# A Minibinder on the Helical Surface of a MarR Regulator

The binder covers a helical patch on a MarR-family DNA-binding transcriptional regulator from Nocardioidaceae. Small nonpolar side chains, alanines and valines, make up much of this surface, with arginines, acidic residues and a histidine alongside them.

Target sequence: MGTTAVTTTTVPAPDRTSHADALPPSLVDRLSALQRRAARGAAEALAADGCTLDQWRLLRALGDGEGHTMGELSEVLALPAATLTRVTDALADAALVYRRQAGEDRRRVRVHLARVGRRRLEVLEAVVAAHEQALLADPRWRADLDELHGLSRPPGSRAQGT

Starting minibinder, 86 residues: SPEEAANEELLHDAIIFSSVTKVNIMHLQKAGRPPTPEERAAIEATIAQLREDKRRLEAATTAPEAQAAVREIDRLVRILQELLAL

The binder lays its first helix across the patch, reaching from target R115 and R119, over V123 and A126, to E44 and H131. Every structure and binding outcome here comes from computational prediction rather than measurement. Each variant is made from the current lead, the best design so far, and compared with it.

## The nonpolar middle

Is the V20A variant predicted to bind better than the current lead, worse, or the same?

Far worse. Binder V20 rests against target A126, and with alanine in its place no reliable binding arrangement emerges. Because the target offers only a methyl group there, the binder probably has to supply the bulk that closes the gap. The starting design remains the lead.

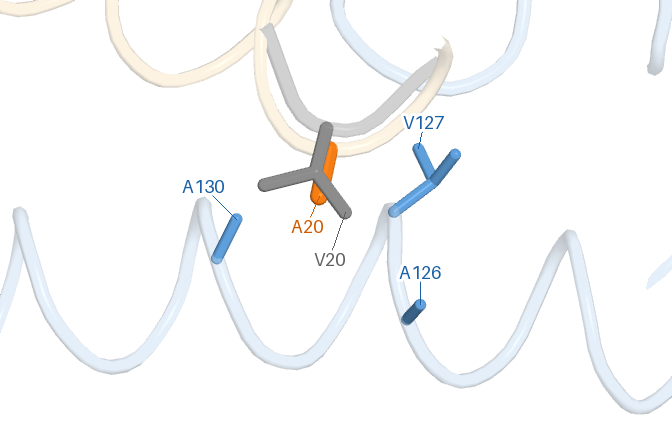
Binder V20A beside target A126, V127 and A130, with the old side chain in gray, the new one in orange and target residues in blue. These views use one predicted model apiece and draw its polar contacts as dashes; the discussion ignores those that don't recur across predictions.

## Around the target's arginines

Is the target expected to be bound less tightly after H12W/I15F?

Yes, much less tightly. In the lead, binder H12 lies against target R119 and hydrogen-bonds to E122, while binder I15 touches target V123. The variant cannot be placed on the target with confidence. Larger rings may crowd the interface, but this pair does not reveal which mutation is responsible. Neither is kept.

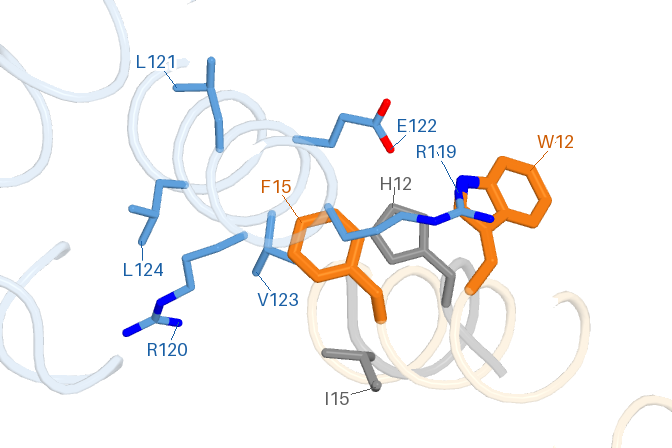
Binder H12W/I15F laid onto the earlier design's pose, beside target residues R119 through L124.

What is the expected affinity change for the H12F variant?

A large decrease, so H12 stays. No convincing complex is predicted. Phenylalanine still offers a flat ring to target R119, but lacks the nitrogens that let histidine hydrogen-bond to target E122. This suggests that polarity matters here as well as shape.

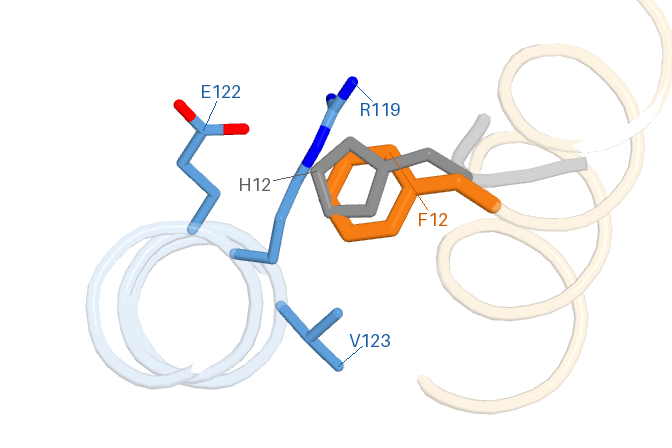
Binder H12F with target R119, E122 and V123.

Does E8D make predicted binding better, worse, or the same?

About the same. Binder E8 forms a salt bridge with target R115, whereas the shorter D8 pairs with target R119. Trading one arginine for another appears to cost little, and the lead is unchanged.

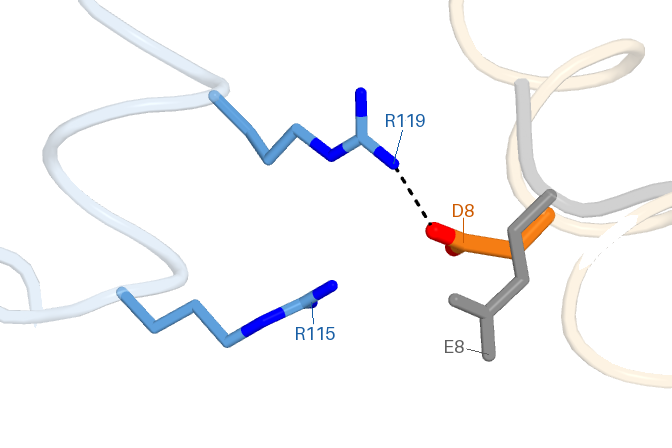
Binder E8D with target R115 and R119.

Will the modelled hold on the target loosen after E9D/Q29R?

No, it is predicted to tighten greatly, and this variant becomes the current lead. Binder D9 keeps the salt bridge that E9 makes with target R119, and position 29 has no lasting target contact as either glutamine or arginine.

Elsewhere, binder K22 gains a salt bridge with target D49 and a hydrogen bond to the backbone of target A48, while binder E8 loses its bridge to target R115. The K22 contacts may contribute to the gain, but this variant alone cannot assign it to either mutation.

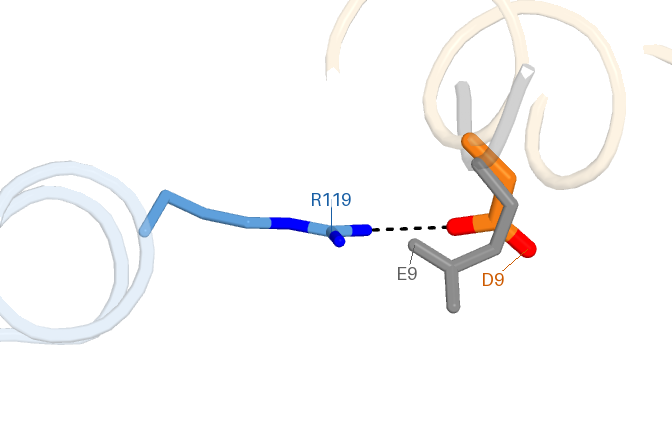
Binder E9D with target R119.

How is affinity expected to change when D9E restores the glutamate?

It increases, making this variant the current lead. Binder E9 pairs with target R119 just as D9 does, and binder E8 recovers its bridge to target R115. Glutamate's extra reach may let both arginines be engaged comfortably.

The lead now differs from the start only by Q29R, which isolates that mutation as the source of the net gain. Since R29 has no steady partner on the target, its effect is presumably indirect.

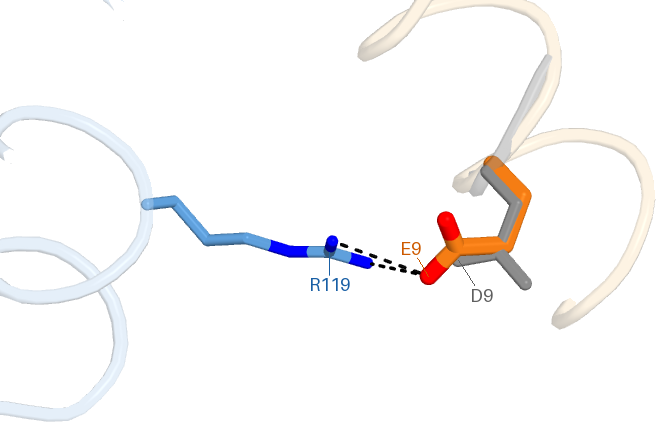
Binder D9E with target R119.

## Along the length of the binding helix

Is H12D/H27W better, worse, or the same as the current lead in predicted binding?

Worse, and neither mutation is kept. Binder H27 hydrogen-bonds to target H131 and touches A134. W27 preserves those contacts and also presses against target H131, L135 and D138, while binder V20 gains contact with target A130.

At the other end, binder D12 only grazes target R119 and lacks histidine's bond to E122, and binder E9 loses its bridge to R119. An acid near target E122 may be unfavorable, and these losses plausibly outweigh the added packing.

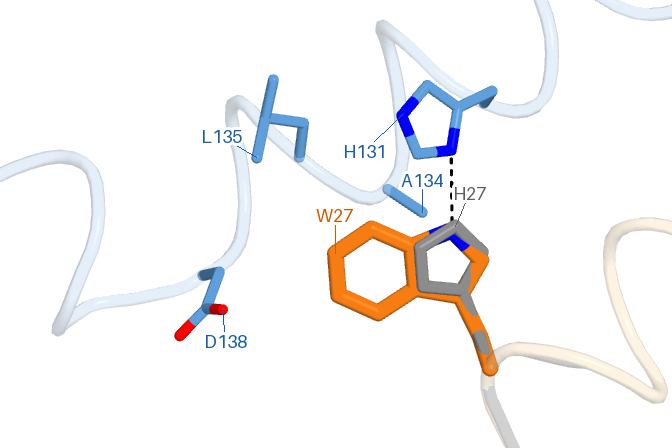
Binder H27W with target H131, A134, L135 and D138.

Is the target predicted to be held less tightly after S19Y/V23W?

Yes, far less tightly, so the lead stands. Binder S19 hydrogen-bonds to target D49, and binder V23 nestles among target A45, V127, A130 and H131. With large aromatics at both positions, no dependable complex emerges. Either or both may be too big for this close-fitting stretch.

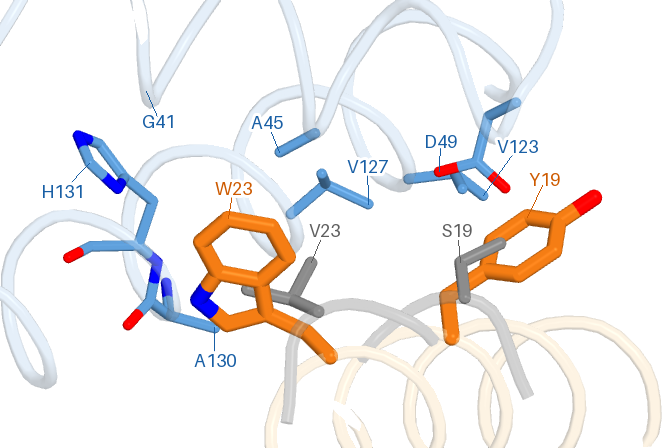
Binder S19Y/V23W with target G41, A45, D49, V123, V127, A130 and H131.

## The binder's second helix

What affinity change is expected from E44R on the binder?

A large decrease, and the mutation is dropped. Binder E44, distinct from the target's E44, sits on the second helix and makes no sustained contact with the target. Even so, the variant has no well-defined bound position. The contacts do not explain this, although reversing a charge might disturb the binder's own structure.

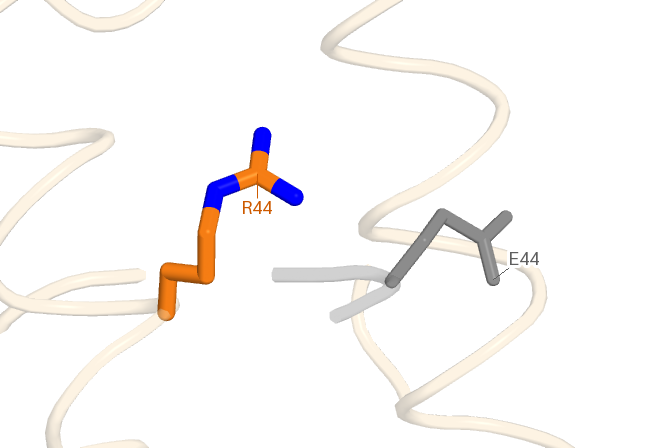
Binder E44R laid onto the earlier design's pose, with no target residue near enough to draw.

## Polar contacts on the first helix

Does K22N/H27P leave modelled binding better, worse, or the same?

Far worse, and the lead is retained. Binder K22 engages target A48 and D49, and binder H27 engages target H131 and A134, but the variant's placement is uncertain. Asparagine lacks lysine's charge and reach, while proline removes the histidine ring and tends to disrupt helices. Either could account for the loss.

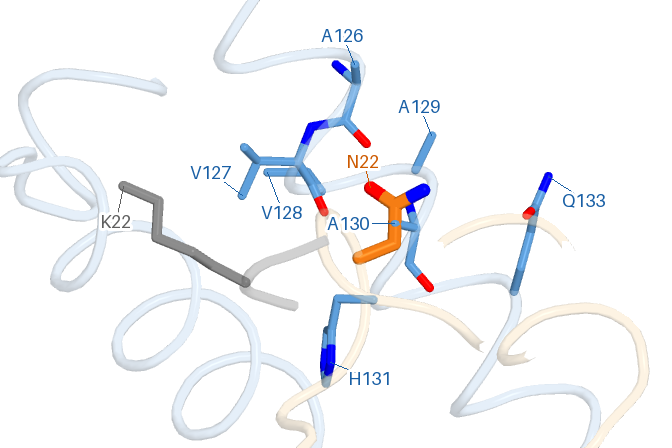
Binder K22N, with the variant laid onto the earlier design's pose, beside target A126 through H131 and Q133.

Will predicted binding weaken after H12N/H27Y?

Yes, greatly, so both histidines stay. Binder H12 and H27 hydrogen-bond to target E122 and H131 respectively, and the variant yields no trustworthy complex. Asparagine and tyrosine can also form hydrogen bonds, which suggests that polarity alone is insufficient at one or both sites.

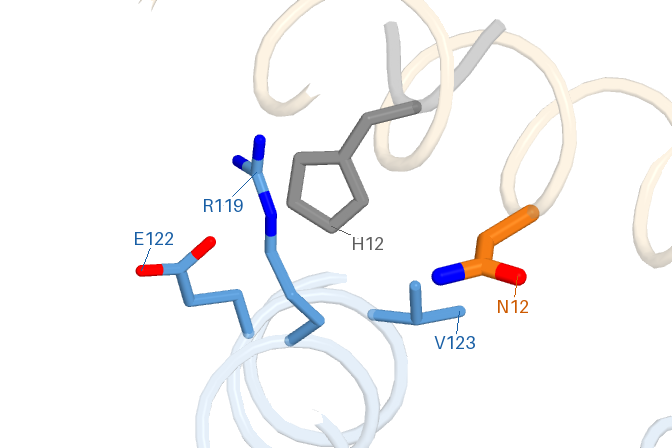
Binder H12N, with the variant laid onto the earlier design's pose, beside target R119, E122 and V123.

What happens to the expected affinity with E9W/H27T?

It falls sharply, and the pair is discarded. Binder W9 finds no stable contact to replace the salt bridge with target R119, and binder E8 loses target R115 as well. Binder T27 still touches target A134 but gives up the hydrogen bond to H131. Polar contacts disappear at both ends of the interface, so the blame cannot be divided.

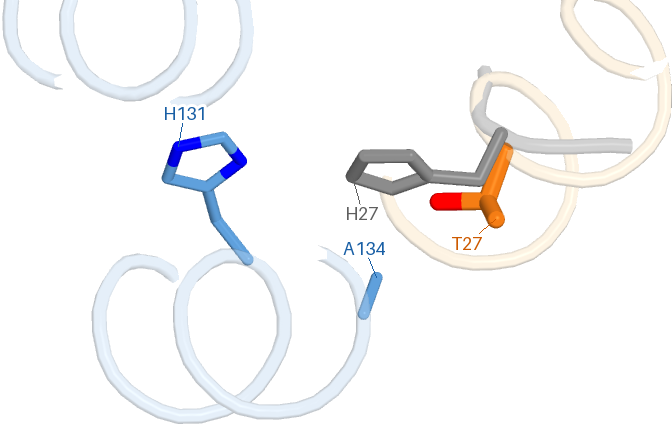
Binder H27T with target H131 and A134.

## Nonpolar contacts on the first helix

Is I15F alone predicted to be better, worse, or the same as the current lead?

Worse, so I15 stays. Binder F15 lies against target V123 just as isoleucine does, and the contacts offer no clear explanation. A compact branched side chain may simply fit better than a rigid ring.

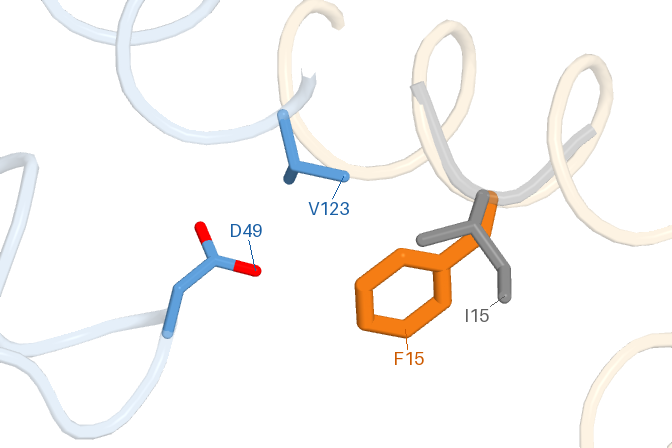
Binder I15F with target D49 and V123.

Is the target expected to be bound less tightly after I16T?

Yes, less tightly, and I16 is retained. Binder I16 sits snugly against target V123, whereas T16 only brushes V123 and A126. Threonine is also branched, but being smaller and polar, it probably covers this nonpolar surface less well.

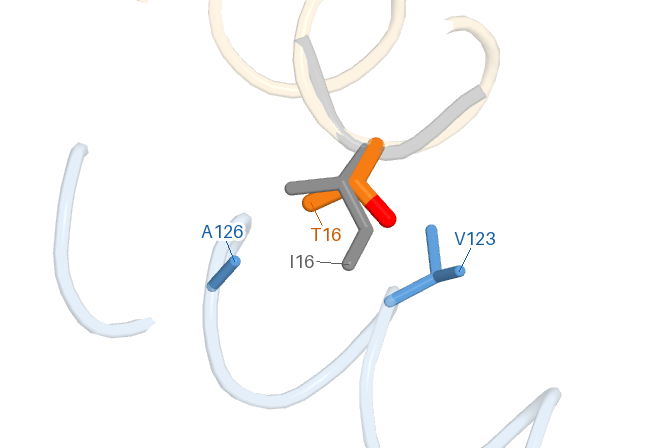
Binder I16T with target V123 and A126.

What is the expected affinity change for the M26S variant?

None to speak of. Binder M26 leans on target E44 and A45, while S26 makes no persistent contact. That packing apparently contributes little, and the lead keeps its methionine.

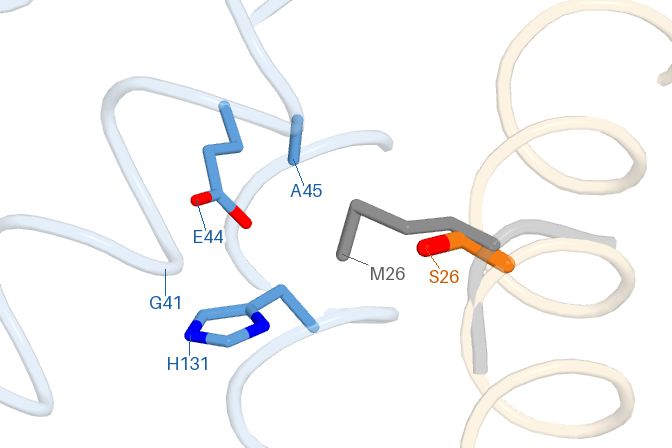
Binder M26S with target G41, E44, A45 and H131.

## The whole interface

The best design overall is the starting sequence with Q29R. It is predicted to bind far better than the start, and its interface is modelled with confidence.

Final sequence: SPEEAANEELLHDAIIFSSVTKVNIMHLRKAGRPPTPEERAAIEATIAQLREDKRRLEAATTAPEAQAAVREIDRLVRILQELLAL

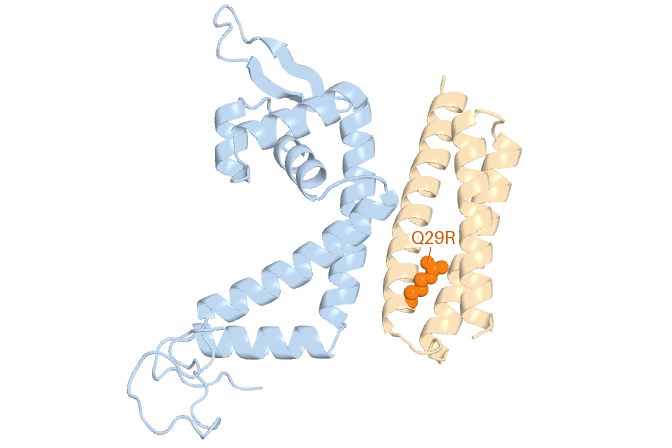
The final complex, with the target in pale blue, the binder in pale orange and the Q29R side chain as orange spheres.

The predictions favor a binder helix with medium-sized, branched nonpolar side chains in the middle: I15 and I16 on target V123, V20 on target A126, and V23 among target A45, V127, A130 and H131.

Around these, they favor matched polar groups. Binder E8 and E9 meet target R115 and R119, binder H12 and H27 bond to target E122 and H131, and binder S19 and K22 engage target D49. Binder K30 pairs with target E44, though its importance is untested. Arginine is preferred at binder position 29 despite lacking a steady contact, while aspartate at 8 and serine at 26 are tolerated.

On the binder, the predictions argue against shrinking V20 or I16, putting phenylalanine at 12 or 15, shortening E9, and reversing the charge of E44. Bulky aromatics at 9, 19 and 23 and replacements for K22 or H27 also look unfavorable, although that evidence comes only from paired mutations.